Target, a STAS domain-containing protein from a Calditrichota bacterium (possibly just one domain of it): MEFSYHQTGEVVQVKICGEVGQENIPELMKQMRLLLTKDFREVVFDLTEVPGITSAMIGKFLMFYKNTAARGIRMRIKGVNKGIYGYFQTLRINELFPVEP

Starting binder, a nanobody numbered sequentially along its chain: QVQLVESGGGLVQAGGSLRLSCAASGSVSDIFFTGWYRQAPGKERELVAAIFPEDGETYYADSVKGRFTISRDNAKNTVYLQMNSLKPEDTAVYYCAARLNTERGPYWGQGTQVTVSS

Modelled complex:
Amino acid sequence: MEFSYHQTGEVVQVKICGEVGQENIPELMKQMRLLLTKDFREVVFDLTEVPGITSAMIGKFLMFYKNTAARGIRMRIKGVNKGIYGYFQTLRINELFPVEP
Amino acid sequence: QVQLVESGGGLVQAGGSLRLSCAASGSVSDIFFTGWYRQAPGKERELVAAIFPEDGETYYADSVKGRFTISRDNAKNTVYLQMNSLKPEDTAVYYCAARLNTERGPYWGQGTQVTVSS
Repeated sequence: MEFSYHQTGEVVQVKICGEVGQENIPELMKQMRLLLTKDFREVVFDLTEVPGITSAMIGKFLMFYKNTAARGIRMRIKGVNKGIYGYFQTLRINELFPVEP
Repeated sequence: QVQLVESGGGLVQAGGSLRLSCAASGSVSDIFFTGWYRQAPGKERELVAAIFPEDGETYYADSVKGRFTISRDNAKNTVYLQMNSLKPEDTAVYYCAARLNTERGPYWGQGTQVTVSS
């Protein structure tokens, strides 16, 4: 798993690359926690290079959403493949924040 | 909202130690993290150390790892930065900052000067 970000104004773009298995969840949590120390109004997760997602990863996105929503920060996910998109729809996650192919 | 008051800065010789304190008041139970930042003349403010009260996890910038220790006294709502083996390049104004779980921050203290003489 690779995690990189770029901030332009008040928008943070986060790119995640590669498969995110259970062994990568601690690093994902650390990176998400460090993002929450920074000042921004919107975060966009780009999952274009993520082939699959686990329930543990979805749980971390939900925890991150709760933290950002509590602070008035907008969150969205883009670049999900058909499998991931369908998984998010089944869990109704797209009703909490935008999820786009 | 949170108010932060720093103390403990001063002048010290290289190799010496200082302990900074950051006392918090207000919505202290809502604190997501408390961090120490520093700003040297002509440089940007940088995060030096942070502590997350939920689980006590800490973060350190590479330039201070092994020399600085952040800790928290929950009873006093005070965060400490123990600075050991100080170097002249540690000379800066040190700021305490906090972010809350439920409000956009950050909240900043007034800053405390740390000067390390060679």

The site on the target combines helical residues (K30, R33, L34, L36, T37, A70, R71) with loop residues (E10, K38, D39, F40, R41, I73). The binder's F32, F33, F52 and Y59 rest against the stretch from target R33 to T37, while its E54, D55 and E57 form salt bridges with target R33. CDR3 reaches target E10, T37, D39, R41 and R71.

All structures and effects here come from computational prediction, and none has been confirmed by experiment. Mutations are always in the binder. Each mutant is compared with the parent, the best design up to that point.

F33L+F52I+E57T is strongly disfavored by the calculation. In the parent, both phenylalanines lie against target T37, and F52 and E57 also engage target R33. The mutant shrinks two flat rings to aliphatic chains and removes a charge. It has no reliable docked pose, so the loss cannot be traced to one contact.

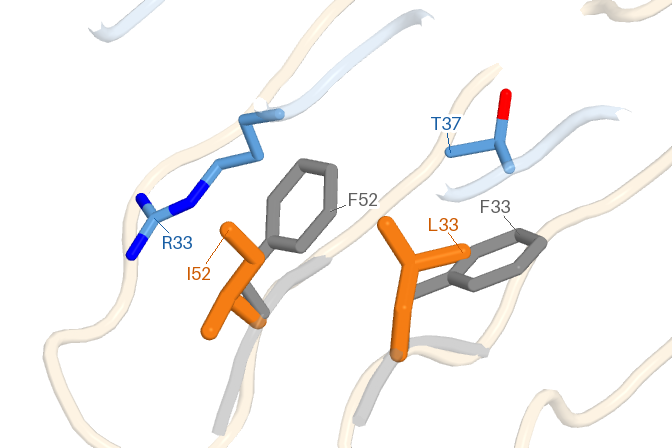
F52I and F33L laid onto the parent's pose near target R33 and T37, with old side chains gray, new ones orange and target residues blue. Here and below, any dashes link polar atoms that lie close in one sampled model; only those that persist from model to model count as bonds in the text.

With F32I+F52L, predicted affinity decreases sharply. F32 in CDR1 normally covers target L36, and F52 in CDR2 spans target R33 and T37. The replacements remain hydrophobic, yet the complex cannot be modelled with confidence, suggesting that ring size or shape matters at one or both positions.

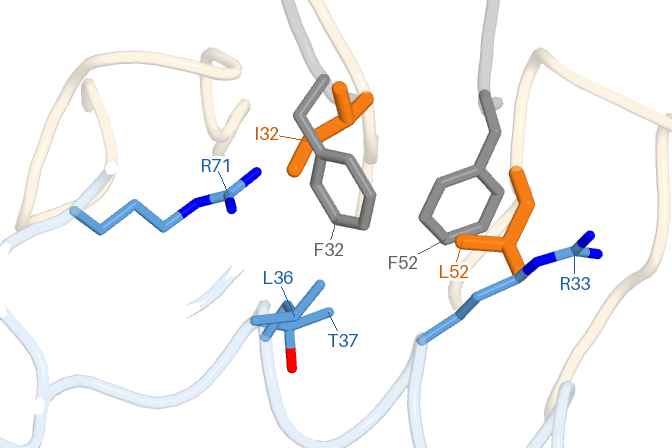
F32I and F52L with target R33, L36, T37 and R71.

For F33H+F52Y, predicted binding is weaker. Both positions keep a ring where the parent meets target T37, but each ring becomes more polar. The binding pose is uncertain, and either change could be responsible.

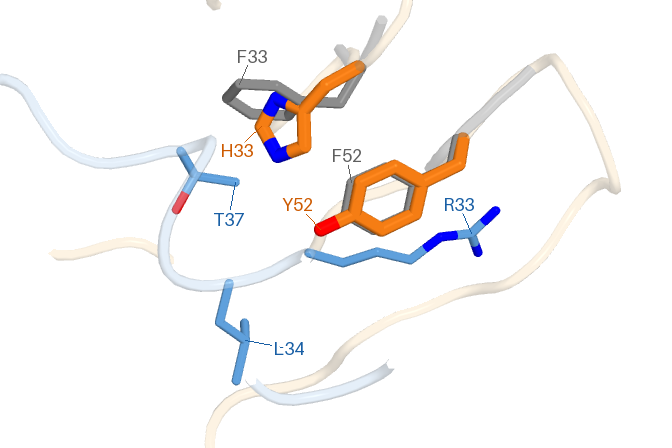
F52Y and F33H with target R33, L34 and T37.

P53S+E57D+P106L is predicted to be tolerated, with essentially no change. Positions 53 and 106 make no consistent target contact before or after. The shorter D57 keeps the salt bridge to target R33 and also lies against it. Elsewhere, binder L47 reaches target T37 and binder Y59 reaches target K30, while E54 loses its salt bridge and R99 its packing. These shifts may cancel, and the parent stays.

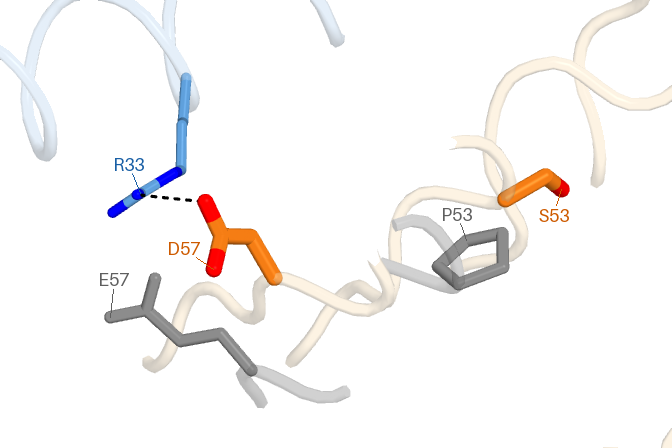
E57D and P53S with target R33.

E57D+R99I+E103G is predicted to be very damaging, and no dependable pose emerges. The parent's R99 hydrogen-bonds to the backbone of target T37 and lies against T37 and D39, whereas E103 only grazes target R71. Since E57D was tolerated above, suspicion falls on CDR3, where isoleucine offers no side-chain donor and glycine may loosen the loop.

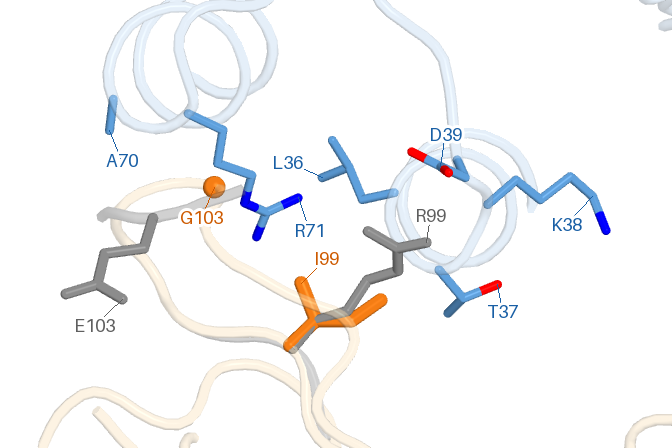
R99I and E103G laid onto the parent's pose near target T37, D39, A70 and R71.

The calculation also heavily disfavors F32W+Y59K+R99Y. It enlarges the ring on target L36, replaces the ring on target L34 with a charged chain, and removes the cation beside target D39. Any of these could hurt, and without a trustworthy pose they cannot be separated.

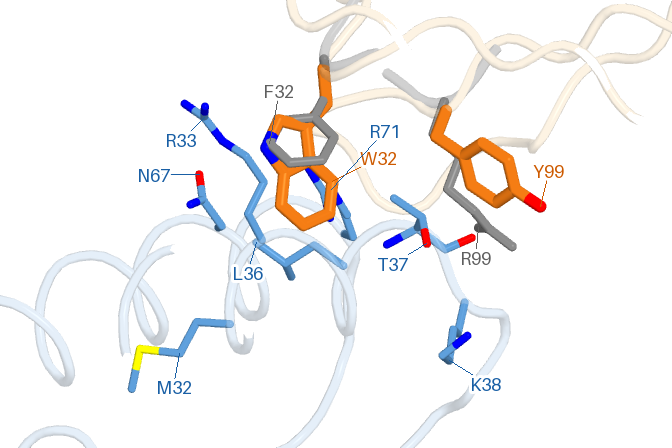
R99Y and F32W laid onto the parent's pose near target R33, L36, T37 and K38.

Predicted affinity decreases for E54T+T102I+E103R. The parent's E54 pairs with target R33, while T102 and E103 just brush target A70 and R71. Losing an acid near one arginine and adding a cation near another is plausibly unfavorable, although the mutant's placement is too uncertain to show this.

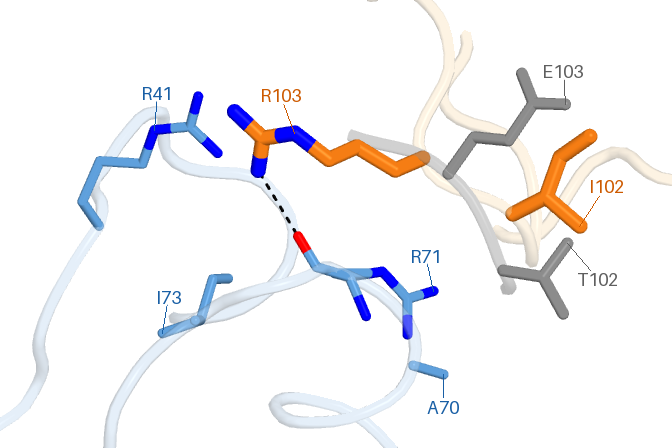
E103R and T102I with target R41, A70, R71 and I73.

D55N+L100Y+R104N gives weaker predicted binding. D55N removes a charge that pairs with target R33, and R104N removes the one that pairs with target E10 and D39. L100 bonds to target R71 through its backbone, which tyrosine could in principle still do. No pose is well supported, so blaming the missing charges remains an inference.

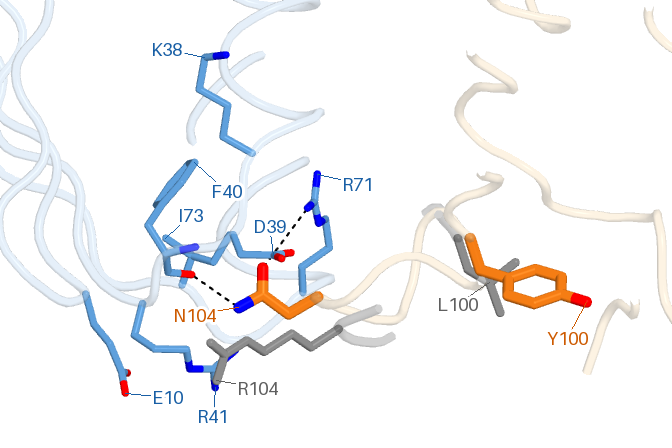
R104N and L100Y with target E10, D39, R41 and R71.

With F33Y+R99K+P106K, predicted affinity increases. Y33 rests on target T37 as the phenylalanine did. K99 trades the arginine's hydrogen bond to the T37 backbone for bonds to the backbone of target L36 and K38, and forms a salt bridge with target D39. K106, where proline made no lasting contact, takes over the T37 backbone bond and also pairs with D39. Binder R104 gives up D39 and gains target I73, and the backbone of binder N101 bonds to target R71.

Lysine's compact ammonium group suits a cluster of backbone carbonyls beside a carboxylate, which may explain the gain, though no single mutation is isolated. This mutant becomes the parent.

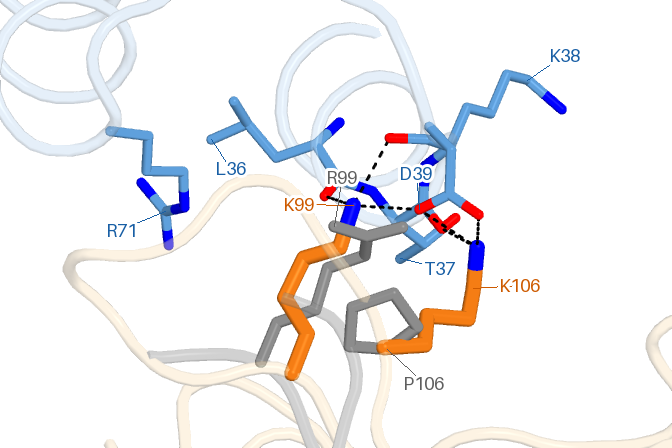
R99K and P106K with target L36, T37, K38 and D39.

D30S+T34V leaves predicted affinity about the same. Neither CDR1 position holds a contact with the target in either form, consistent with the neutral result. The pair is not carried forward.

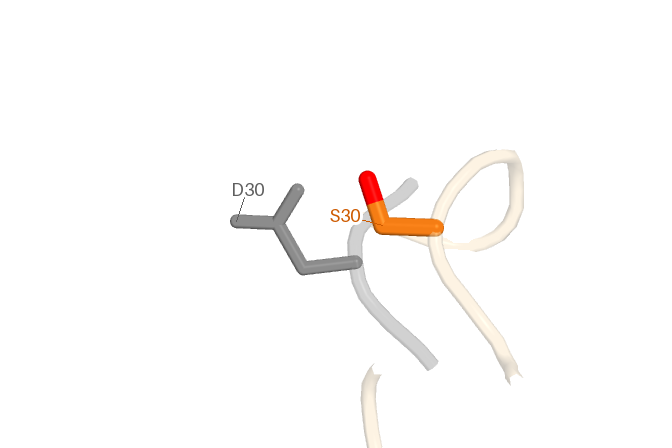
D30S, with no target residue close enough to be drawn.

Predicted binding is much weaker for F52I+L100I, which has no convincing pose. L100 now makes only marginal contact with target R71, whereas F52 lies across target R33 and T37. The lost ring is the likelier cause, although a β-branched residue at 100 could also distort CDR3.

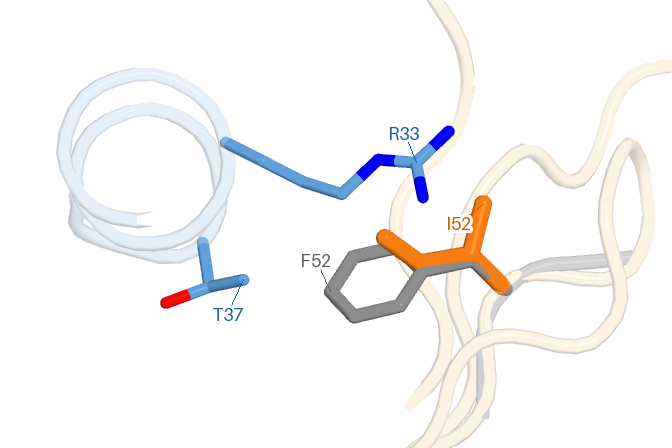
F52I laid onto the parent's pose near target R33 and T37.

T34V+G105L is strongly favored by the calculation. V34, like the threonine before it, stays clear of the target. G105 hardly reached target D39, but L105 packs against it, and neighboring K106 adds a backbone hydrogen bond to D39. Because T34V changed little when paired with D30S, the leucine probably supplies the gain, perhaps by covering the aspartate and stiffening the loop. Both mutations pass into the new parent.

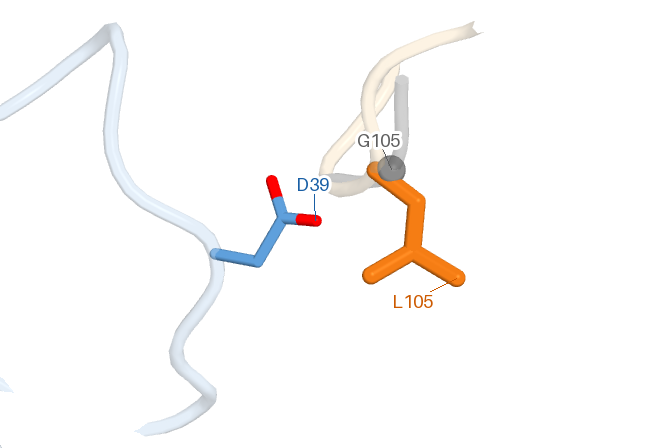
G105L with target D39.

F32Q+K99E+L100W is predicted to be severely damaging. F32, now against target R33 and L36, turns polar, and the peripheral L100 grows bulky. K99E puts an acid where the lysine served target D39 and the backbone of L36 and K38. Repulsion is a reasonable guess, but the mutant cannot be placed reliably.

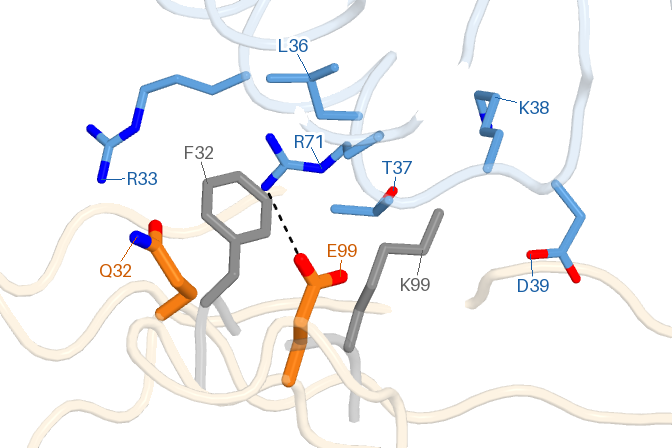
K99E and F32Q with target R33, L36, K38 and D39.

For E54W+L100E, predicted affinity falls steeply. W54 makes no stable contact in place of the salt bridge to target R33, and binder E57 slips from a salt bridge to simple packing there. E100 only skims target R71, as the leucine did. Binder K106 gains packing on target D39, but the depleted acidic cluster probably matters more.

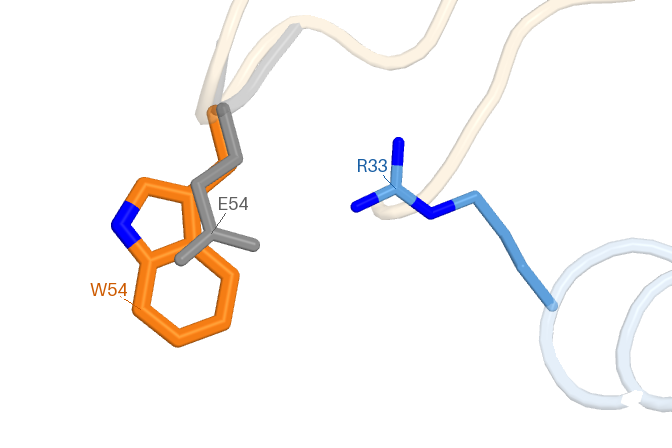
E54W with target R33.

The calculation disfavors D30S+E103G+L105P. Position 30 stays out of contact, and at 103 a backbone bond to target R71 gives way to one with the backbone of target A70. P105 loses the leucine's packing on target D39, and K106 loses its backbone bond there. Binder R104 also exchanges target F40 for R71. Undoing the contacts that arrived with L105 is a likely cause.

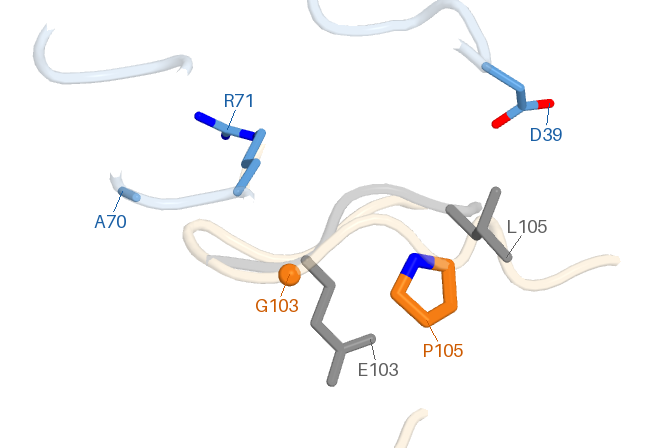
E103G and L105P with target D39, A70 and R71.

Y59F+L100F+N101Y has far weaker predicted binding. F59 still lies on target K30 and L34, F100 remains at the fringe of target R71, and Y101 keeps the backbone bond to R71. Binder K106 even adds packing on target D39. The contacts do not explain this loss.

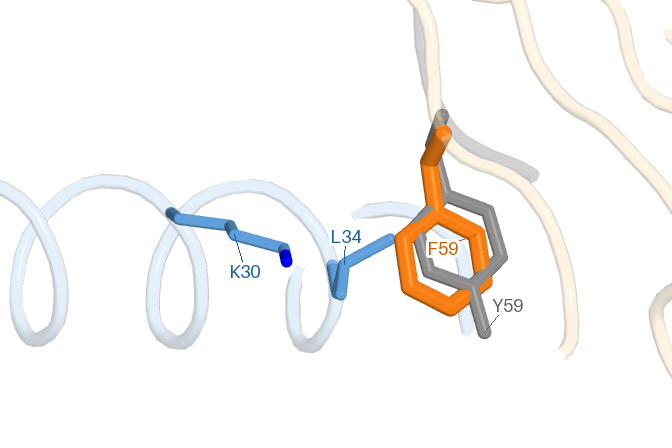
Y59F with target K30 and L34.

Y33T+Y59I is predicted to be damaging. T33 scarcely reaches target T37, which the tyrosine covered, and I59 keeps target L34 but loses K30. Binder F52 also leaves T37, E54 loses its salt bridge, and K99 its bond to the target L36 backbone. New packing by binder F32, E57 and K106 evidently does not compensate. The smaller side chains appear to support the helix face less well.

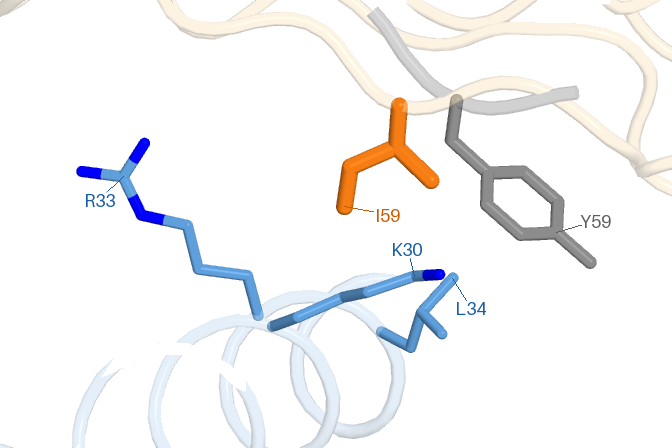
Y59I with target K30, R33 and L34.

With F32I+F52R+D55A, predicted affinity decreases greatly and the docking becomes ambiguous. All three original residues touch target R33. The mutant strips away two rings and an acid and introduces a cation, a combination likely to suit an arginine-bearing surface poorly.

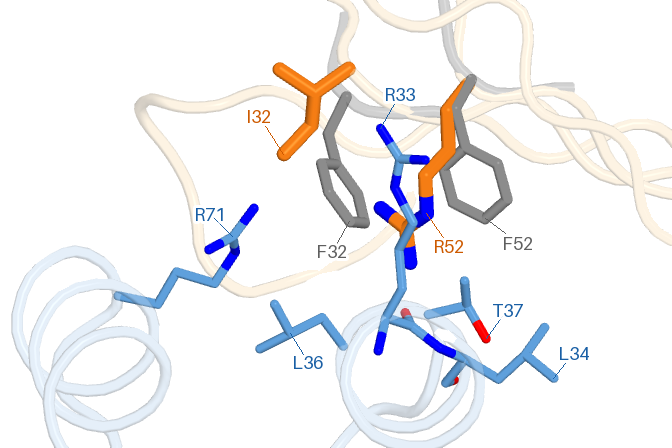
F52R and F32I laid onto the parent's pose near target R33, L36 and T37.

D55Y+T102D is disfavored by the calculation. D102 turns a glancing contact into packing on target A70 and a salt bridge with target R71. However, Y55 merely rests on target R33 where the aspartate paired with it. Binder E54 loses its bridge to R33, binder R104 its bridge to target E10, and binder N101 its bond to R71. The new ion pair seems insufficient to offset these losses.

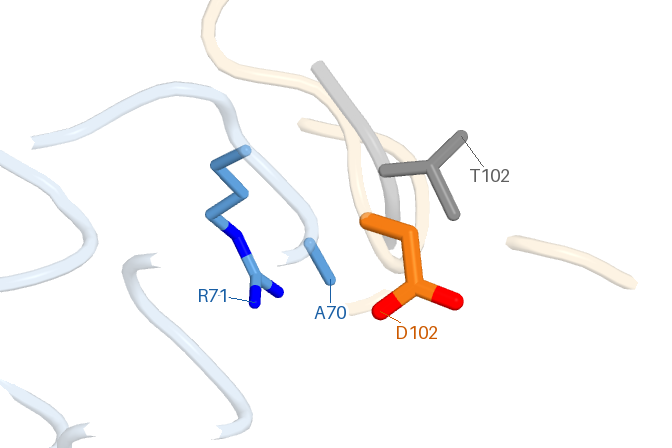
T102D with target A70 and R71.

The best design carries F33Y+T34V+R99K+G105L+P106K. It has a confidently modelled interface and much stronger predicted binding than the start.

Its sequence is: QVQLVESGGGLVQAGGSLRLSCAASGSVSDIFYVGWYRQAPGKERELVAAIFPEDGETYYADSVKGRFTISRDNAKNTVYLQMNSLKPEDTAVYYCAAKLNTERLKYWGQGTQVTVSS

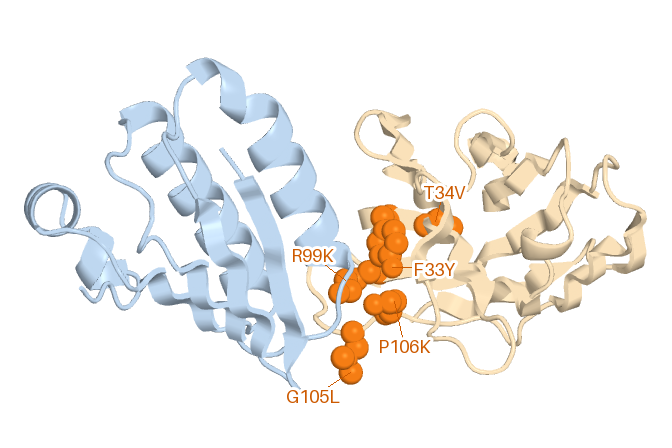
The whole final complex, with the target pale blue, the binder pale orange and side chains that differ from the start as orange spheres.

On the target helix from K30 to T37, the predictions favor aromatic cover: binder F32 on R33 and L36, F or Y at 33 on T37, F52 across R33 and T37, and Y59 on K30 and L34. They also favor acids at binder positions 54, 55 and 57 around target R33, with aspartate tolerated at 57.

At target D39 and the adjoining backbone, they favor lysines at binder positions 99 and 106, with leucine at 105. Binder R104 links target E10, F40, R41 and I73, while the backbone at binder positions 101 and 103 holds target R71.

The calculations argue against replacing F52, shrinking the other rings, removing the acids facing target R33, losing the positive charge at 99, or putting proline at 105. Mutants altering L100 are also disfavored, despite its slight contact. These cautions all rest on combined mutations, so they are firmer for the patches than for any single residue.